# Tuning an antibody Fv against an ASCH domain

The target is an ASCH domain-containing protein from Lactobacillaceae: MDVDTFWQDFKSRHPEIKTNHHDTYAMGSTDENATILAHLIAAGTKTATTSALDLYTADEPLPFVGEYNVILDGHDQPICVTQTKVVETIPFNQVSAEHAYHEGEDDRTLASWRREHRAFFQAAYRQEGRIFTEDIPCYCEVFVRVD

The starting Fv has a heavy chain (HC) and a light chain (LC), each numbered sequentially: VH: EVQLQQSGPELVQPGASVKISCKTSGYTSPFRGVHWVKQSHGKSLEWIGGIYPSDDSTSYKQSFKDKATLTVDKSSSTAYMELNSLTSEDSAVYYCATGGLSYWGQGTLVTVSA VL: DILLTQSPAILSVSPGERVSFSCRASQSIDEYLHWFQQRINGSPRLLIEYADELESGIPSRFSGSGSGTDFTLTINSVESEDIADYYCQQGYSYPVTFGSGTKLEIK

The two are predicted to dock like this:
Amino acid sequence: MDVDTFWQDFKSRHPEIKTNHHDTYAMGSTDENATILAHLIAAGTKTATTSALDLYTADEPLPFVGEYNVILDGHDQPICVTQTKVVETIPFNQVSAEHAYHEGEDDRTLASWRREHRAFFQAAYRQEGRIFTEDIPCYCEVFVRVD
Amino acid sequence: EVQLQQSGPELVQPGASVKISCKTSGYTSPFRGVHWVKQSHGKSLEWIGGIYPSDDSTSYKQSFKDKATLTVDKSSSTAYMELNSLTSEDSAVYYCATGGLSYWGQGTLVTVSA
Amino acid sequence: DILLTQSPAILSVSPGERVSFSCRASQSIDEYLHWFQQRINGSPRLLIEYADELESGIPSRFSGSGSGTDFTLTINSVESEDIADYYCQQGYSYPVTFGSGTKLEIK
């Protein structure tokens, strides 16, 4: 099912939703990881995500509270719809164990979350010619599945 | 190989402005972020700020926000730093760097003389 | 801002000797300490990232160690080409900062 059909089908079940705006994306760095993360979201295990503020380009919309998101798997298939409930800007080194737990990844510990996200952000910053520091600003988003 | 070529030395009067260039080459992808570092006589290195050509965003150390202005010309892969309202305290060697602080230009000497 | 204190200001050693450079941070910076070499009339050159990761093309006589607040750069057997100033730099928090440097002299 394509994304537009999936979104319109979702809206047909939710007449209170007036906007036609939604973001659309797959999470993760590989097709396999994107599929795993999409299913964690669909199962309710993953209700949070973290992105680096500095890595948004001029053309990328920033996340906002109330935004609807169509979540794709690693084959660009729509899996579920979420709605963003919280957006906070938090330095990387101040992200809480509670947020890491709700990201739902691996063993759900802060230590594992920091190790994996540090590696990801360091590589992304180096690719852009930026300097990674432990206090880079992050968007910490909380969302709920709504479909 | 990544290379950074900076403009030549500048001798300027107090109160003037100066614009230093930094041309980058050797990347296989689009023009990347450039950082600027001041080295005063007395050997301290001090990060000034960076400019990131994907969105022309800038970051500055607070003490340089009113002193330095960073710009970029993506078509020539050249970054610029303008220093305004020069005083003798601005006399230094100024470096550009890319890949974070991995690759450095040769430095540009700025001398502010009365 | 995180202060990096380098000591001593000058190291004077004979060729072939082992030398160590000290860098102390004003707070824990985990392993986010980098080392640079600057030869006379040269640009800074990255030697070591993340306390102990040697950059490509840097001779294996250079090594780094430490975490938290105390860091060491070591040259196992000093060569004449190692005459330079050496700086530490923290990458833990903005703004990134540098130490005041240690000058290496060869007797």
């Amino acid at each position: 099912m394509d994304v537009d059909t999936f979104w319109q089908d979702f809206k047909s079940r939710h007449p209170e939703i007036k906007t036609n705006h939604h973001d659309t994306y797959a999470m993760g760095s590989t097709d396999e990881n994107a599929t795993i993360l999409a299913h964690l979201i669909a199962a309710g295990t993953k209700t949070a995500t973290t992105s680096a503020l500095d890595l948004y380009t001029a053309d990328e919309p920033l996340p906002f509270v109330g935004e609807y998101n169509v979540i794709l798997d690693g084959h660009d298939q729509p899996i579920c719809v979420t709605q963003t409930k919280v957006v906070e800007t938090i330095p990387f080194n101040q992200v809480s164990a509670e947020h890491a737990y709700h990201e739902g990844e691996d063993d759900r510990t802060l230590a594992s979350w920091r190790r994996e996200h540090r590696a990801f952000f360091q590589a992304a910053y180096r690719q852009e010619g930026r300097i990674f520091t432990e206090d880079i600003p992050c968007y910490c988003e909380v969302f709920v599945r709504v479909d | 190989e990544v290379q950074l070529q900076q403009s030549g030395p500048e001798l300027v009067q107090p109160g003037a402005s100066v614009k230093i260039s930094c041309k980058t080459s050797g990347y296989t992808s689009p023009f990347r972020g450039v950082h600027w570092v001041k080295q005063s006589h007395g050997k301290s290195l001090e990060w000034i700020g960076g400019i990131y050509p994907s969105d022309d965003s800038t970051s500055y150390k607070q003490s340089f926000k009113d002193k330095a202005t960073l710009t970029v010309d993506k078509s020539s892969s050249t970054a610029y730093m303008e220093l305004n309202s020069l005083t003798s305290e601005d006399s230094a060697v100024y470096y550009c760097a890319t890949g974070g602080l991995s690759y450095w230009g040769q430095g540009t000497l700025v001398t502010v003389s009365a | 801002d995180i202060l990096l204190t380098q000591s001593p200001a000058i190291l004077s050693v004979s060729p072939g000797e082992r030398v160590s450079f000290s860098c102390r941070a004003s707070q824990s910076i985990d392993e986010y300490l980098h080392w640079f070499q600057q030869r006379i009339n040269g640009s800074p050159r990255l030697l070591i990232e993340y306390a102990d990761e040697l950059e490509s093309g840097i001779p294996s006589r250079f090594s780094g160690s430490g975490s938290g607040t105390d860091f060491t750069l070591t040259i196992n057997s000093v060569e004449s080409e190692d005459i330079a100033d050496y700086y530490c730099q923290q990458g833990y928090s903005y703004p990134v900062t540098f130490g005041s440097g240690t000058k290496l002299e060869i007797k």

The site covers the target's helical residues R118 and R126 to E128, the following loop from G129 to D135, and a second loop around A58. Every structure and binding outcome here comes from a model, not from measurement. Each step is compared with the baseline, the best design so far.

## The heavy chain at target E128 and R130

Step 1. HC S54 grazes target E128. What's the binding verdict on HC S54->R?

Prediction: Unfavorable, with weaker binding. Arginine could pair with glutamate, but no reliable pose emerges to explain the loss.

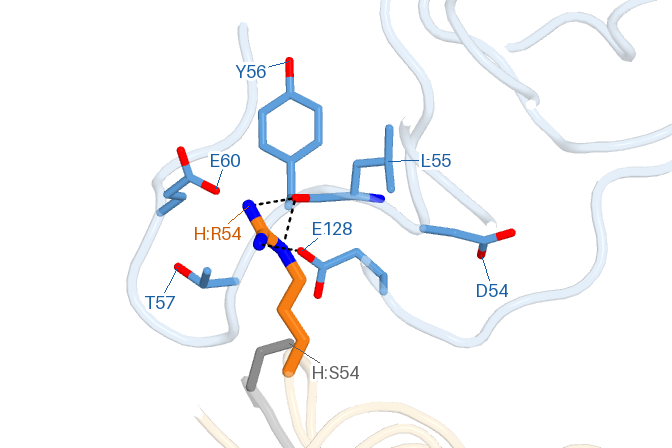
HC S54->R near target T57 and E128, with the old side chain gray, the new one orange and target residues blue. Each close-up shows one of several predicted models, with close polar atoms joined by dashes; only those that persist from model to model count as bonds in the text.

Step 2. HC Y52 rests against target R130. Does HC Y52->D reduce affinity?

Prediction: Yes, sharply, and the model cannot place the complex confidently. A short carboxylate probably cannot replace the broad ring surface against arginine, despite its complementary charge.

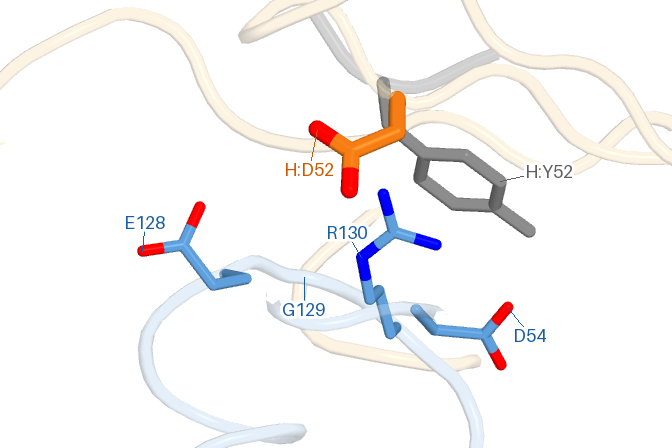
HC Y52->D, overlaid on the baseline pose, near target E128 and R130.

Step 3. HC G33 makes a backbone-to-backbone hydrogen bond with target E128. Would you expect HC G33->D to improve or spoil binding?

Prediction: It spoils it badly, leaving no dependable pose. Backbones this close likely leave little room for a side chain, especially an acid beside glutamate.

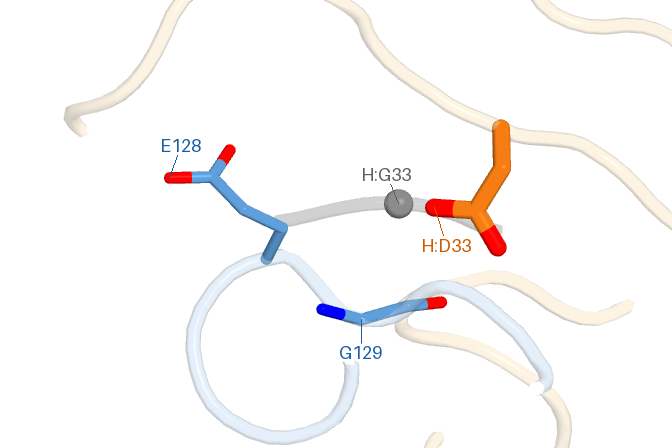
HC G33->D beside target E128 and G129.

## Both chains along the target's G129 to D135 loop

Step 4. HC D55 lies against target A58, and HC G99 brushes target G129. LC Y94 touches target T133 and hydrogen-bonds to the target's I131 backbone and, through its own backbone, to D135. True or false: HC D55->S/HC G99->Y/LC Y94->T changes binding very little.

Prediction: False; binding improves. HC S55 hydrogen-bonds to target R130, HC Y99 leans on target R126, and HC D56 takes over at target A58. LC T94 keeps only the backbone bond. The new arginine contacts may help, though no mutation can be credited alone. All three enter the baseline.

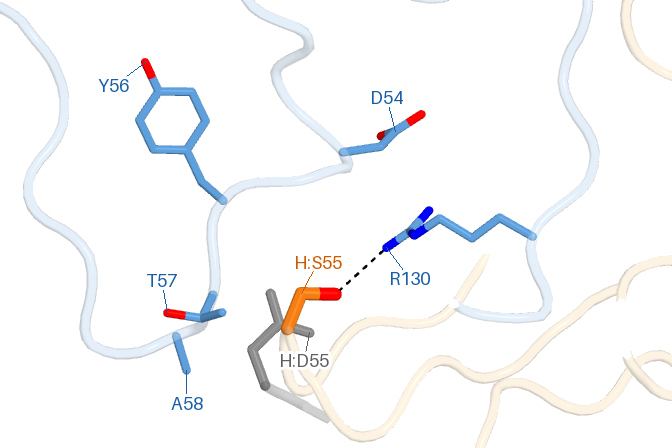
HC D55->S near target A58 and R130.

Step 5. The LC T94 backbone bonds to target D135. What's the verdict on LC T94->V?

Prediction: Unfavorable; binding weakens. Valine loses the bond and only skims target T133 and D135. It resembles threonine in shape, so the hydroxyl may help settle the loop against these polar neighbors.

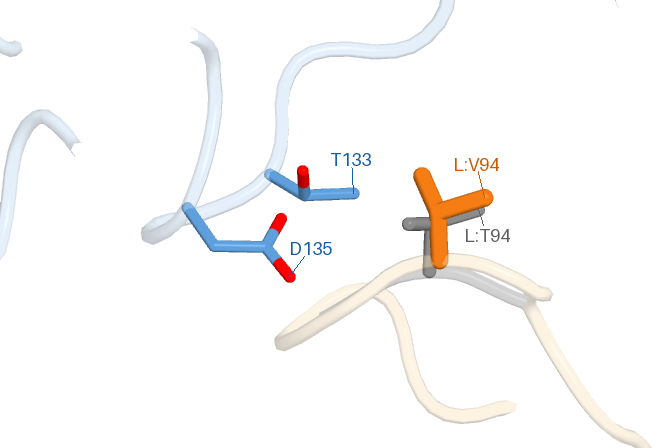
LC T94->V beside target T133 and D135.

Step 6. HC S54 now hydrogen-bonds to target E128 and the A58 backbone. HC Y103 has no lasting contact, and LC V96 sits against target I131. Does HC S54->Y/HC Y103->D/LC V96->H reduce affinity?

Prediction: Yes, greatly, and the pose becomes uncertain. Polar histidine may suit the hydrophobic I131 contact poorly, but any of the three could be responsible.

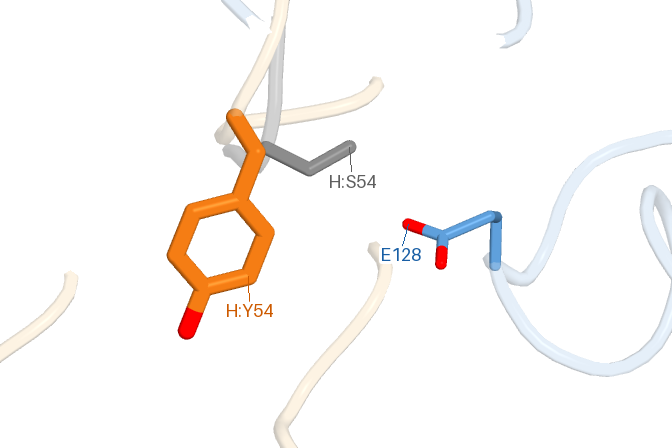
HC S54->Y, overlaid on the baseline pose, beside target E128.

Step 7. LC G91 lightly touches target F132, T133 and E134. Does LC G91->S tend to improve or spoil binding?

Prediction: It tends to improve it, and joins the baseline. Serine adds just a faint touch on target I131, while HC R32 stops packing against target Q127. These contacts do not explain the gain.

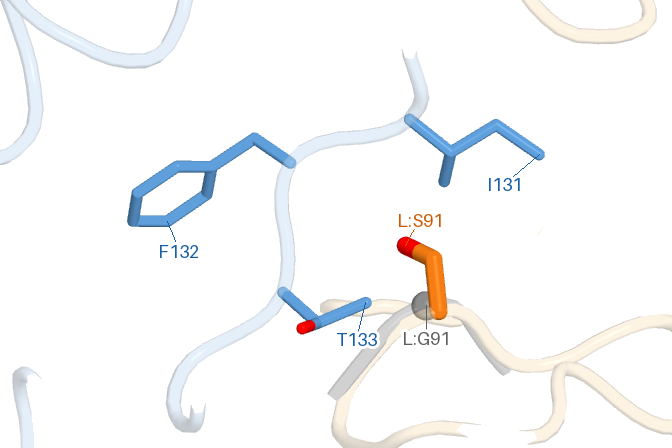
LC G91->S near target I131, F132 and T133.

Step 8. HC G33 pairs backbones with target E128, and HC S55 bonds to target R130. LC Y92 lies against target E134 and pairs backbones with it. True or false: HC G33->L/HC S55->Y/LC Y92->P changes binding very little.

Prediction: False; binding deteriorates severely, with no trustworthy pose. Leucine may crowd the glycine position, and proline cannot donate a backbone hydrogen bond, but the effects are not separable.

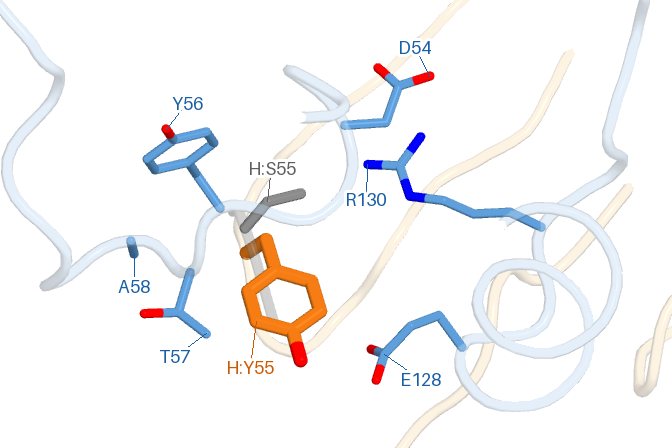
HC S55->Y, overlaid on the baseline pose, near target A58, E128 and R130.

Step 9. HC Y52 contacts target R130, LC S91 skims target I131 to E134, and LC V96 meets target I131. What's the verdict on HC Y52->L/LC S91->D/LC V96->L?

Prediction: Very unfavorable, with much weaker binding and no settled pose. Losing the ring at HC 52 is one suspect, as in step 2; added charge and bulk near target I131 are others.

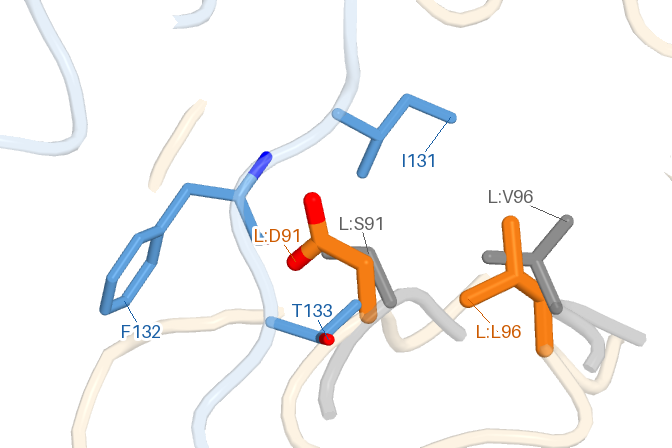
LC S91->D/LC V96->L near target I131, F132 and T133.

## CDR-H3 and CDR-H2

Step 10. HC L101 packs against target I131. Does HC L101->I reduce affinity?

Prediction: No, it stays about the same, and the baseline keeps leucine. Isoleucine touches I131 more lightly. LC S93 gains a hydrogen bond to target D135 while HC S102 loses one to target R126, changes that may offset each other.

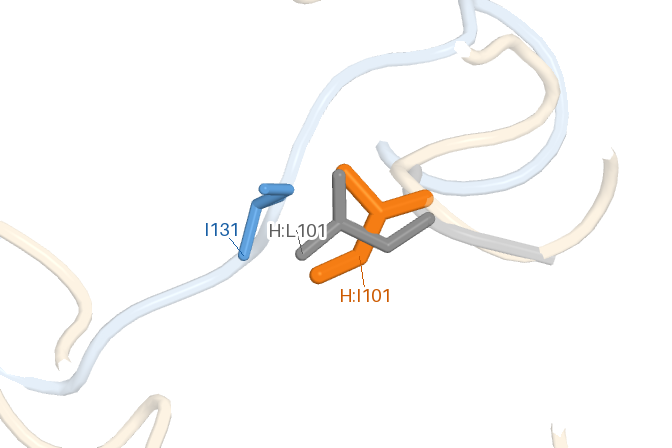
HC L101->I beside target I131.

Step 11. HC S54 bonds to target A58 and E128, HC S55 bonds to target R130, and LC S93 grazes target T133 and D135. Will HC S54->D/HC S55->T/LC S93->G improve or spoil binding?

Prediction: It spoils it. HC T55 keeps its bond and adds packing on target L55 to T57, LC G93 stays marginal, and LC T94 gains bonds to target T133 and D135. However, HC D54 loses both serine bonds and presses a negative charge against target E128, a plausible cause.

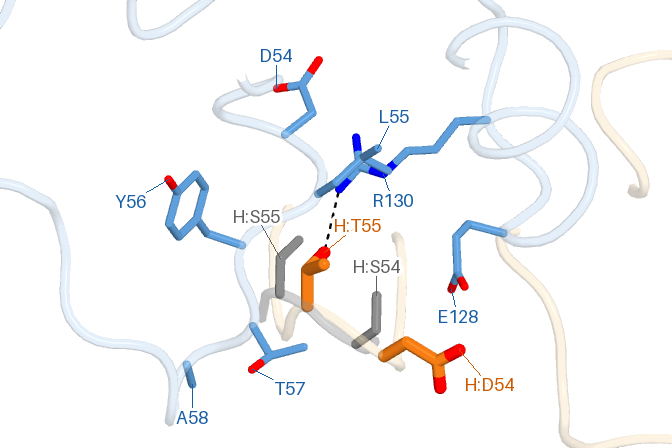
HC S54->D/HC S55->T near target T57, E128 and R130.

Step 12. HC D56 rests on target A58, HC Y99 now only brushes target R126 and G129, and HC L101 meets target I131. True or false: HC D56->M/HC Y99->I/HC L101->H changes binding very little.

Prediction: False; binding deteriorates. Methionine hardly reaches A58, isoleucine stays marginal, and histidine still packs on I131. The hydrogen bonds of LC S93 and HC S102 shift as in step 10. Looser packing and a polar ring against I131 may both contribute.

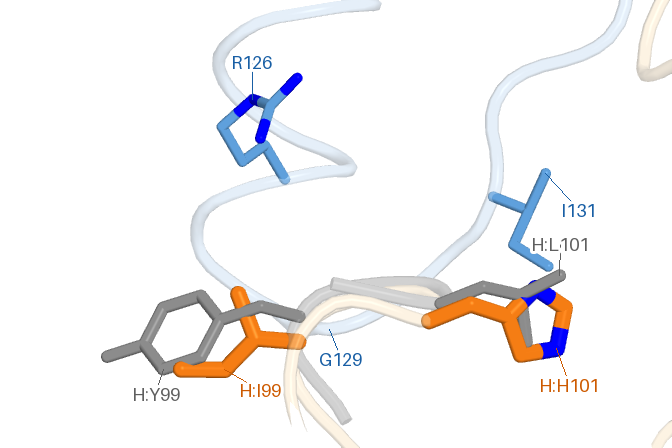
HC Y99->I/HC L101->H near target R126, G129 and I131.

Step 13. HC S54 bonds to target A58 and E128, HC S55 bonds to target R130, and framework residue LC E49 forms a salt bridge with target R126. What's the verdict on HC S54->R/HC S55->I/LC E49->D?

Prediction: Unfavorable; binding weakens. HC R54 bridges to target E128, HC I55 packs on target T57 and E128, and LC S93 bonds to target D135. Yet the shorter LC D49 misses target R126, HC S102 also lets go of it, and HC 55 and 56 lose their holds on target R130 and A58. These losses probably outweigh the gains.

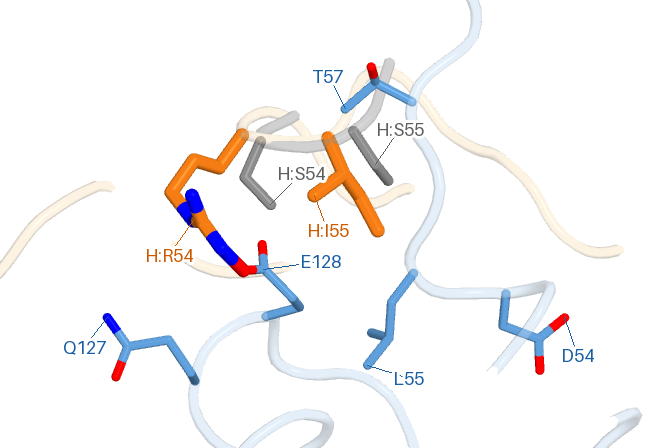
HC S54->R/HC S55->I near target T57 and E128, with the baseline binder overlaid on the new pose.

## The target's helical residues

Step 14. HC S102 hydrogen-bonds to target R126, while LC D30 and E31 have no lasting target contacts. Does HC S102->L/LC D30->E/LC E31->D reduce affinity?

Prediction: No, it raises it, and all three enter the baseline. HC L102 only grazes R126 and LC D31 stays unengaged, but the longer LC E30 forms a salt bridge with target R118, despite nearby target E134. HC Y99 gains a backbone bond to R126, and HC R32 packs on target Q127 again. The bridge may help, though it is not tested alone.

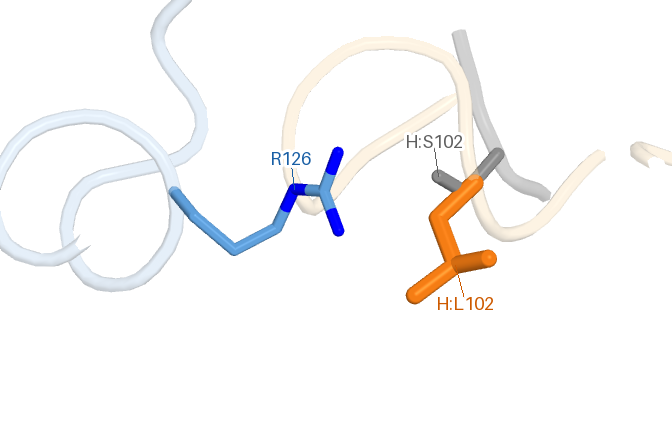
HC S102->L beside target R126.

Step 15. HC S54 still bonds to target A58 and E128. On this baseline, does HC S54->R improve or spoil binding?

Prediction: It seems to do neither, so serine stays. Arginine keeps the A58 backbone bond, packs on target T57 and E128, and bridges to E128, perhaps merely replacing serine's hydrogen bond. The contrast with step 1 suggests that its effect depends on the surrounding residues.

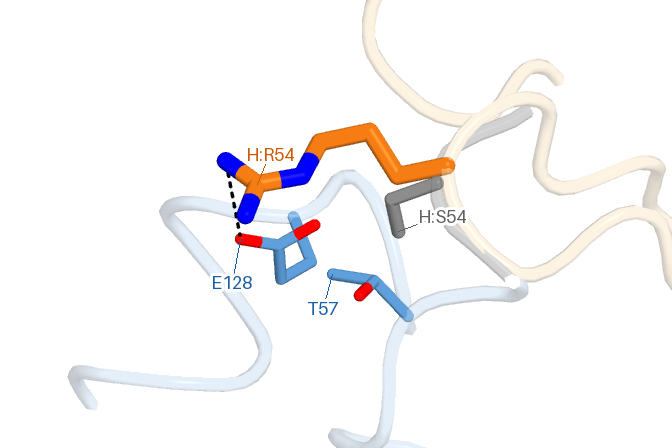
HC S54->R beside target T57 and E128.

Step 16. HC S54 has the same partners, HC S57 bonds to target R130, and LC E55 makes no steady contact. True or false: HC S54->R/HC S57->T/LC E55->V changes binding very little.

Prediction: True, and the baseline stands. HC R54 again bridges to target E128, which HC R32 now also touches. HC T57 keeps the R130 bond, presumably through its hydroxyl, and LC V55 stays out of contact.

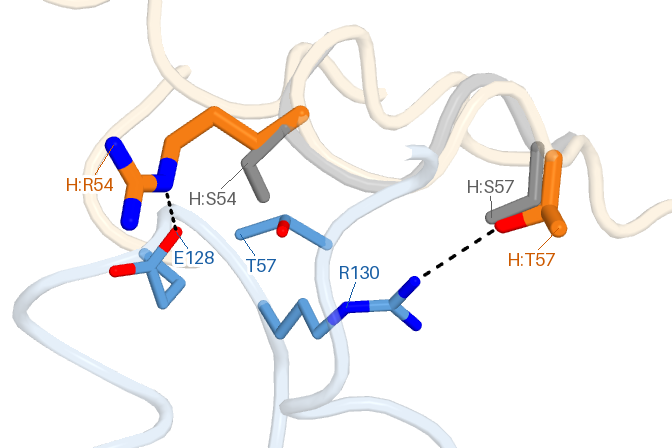
HC S54->R/HC S57->T near target T57, E128 and R130.

## What the target wants

The best design, from step 14, carries HC D55->S/G99->Y/S102->L and LC D30->E/E31->D/G91->S/Y94->T. Its modelled interface is confident, and it is predicted to bind far better than the start: VH: EVQLQQSGPELVQPGASVKISCKTSGYTSPFRGVHWVKQSHGKSLEWIGGIYPSSDSTSYKQSFKDKATLTVDKSSSTAYMELNSLTSEDSAVYYCATYGLLYWGQGTLVTVSA VL: DILLTQSPAILSVSPGERVSFSCRASQSIEDYLHWFQQRINGSPRLLIEYADELESGIPSRFSGSGSGTDFTLTINSVESEDIADYYCQQSYSTPVTFGSGTKLEIK

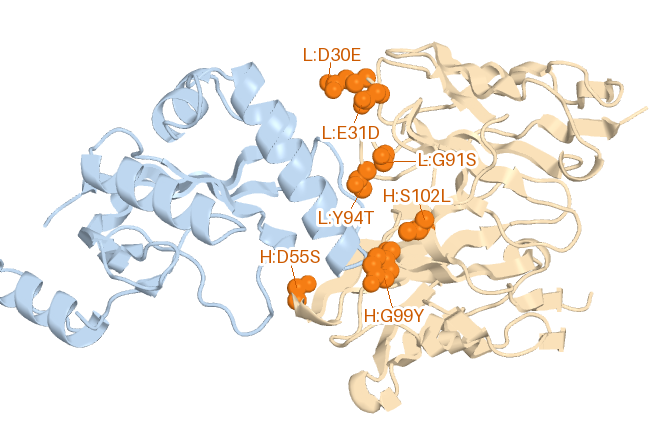
The final complex, with the target pale blue, the binder pale orange and the side chains that differ from the start as orange spheres.

The predictions favor close backbone pairing: HC G33 with target E128, HC G100 with target G129, and LC Y92 and T94 with target E134 and D135. Target R130 suits an aromatic ring at HC 52 and small hydroxyl side chains at HC 55 and 57. Target I131 is held by HC H35, leucine or isoleucine at HC 101, and valine at LC 96. Glutamates at LC 30 and 49 reach target R118 and R126, with HC Y99 also against R126. Serine is favored at LC 91, and threonine over valine at LC 94.

The predictions argue against side chains at HC 33, losing the HC Y52 ring and, more tentatively, an acid at HC 54 or a shorter one at LC 49. An extra salt bridge alone is no guarantee: arginine at HC 54 never improves predicted binding.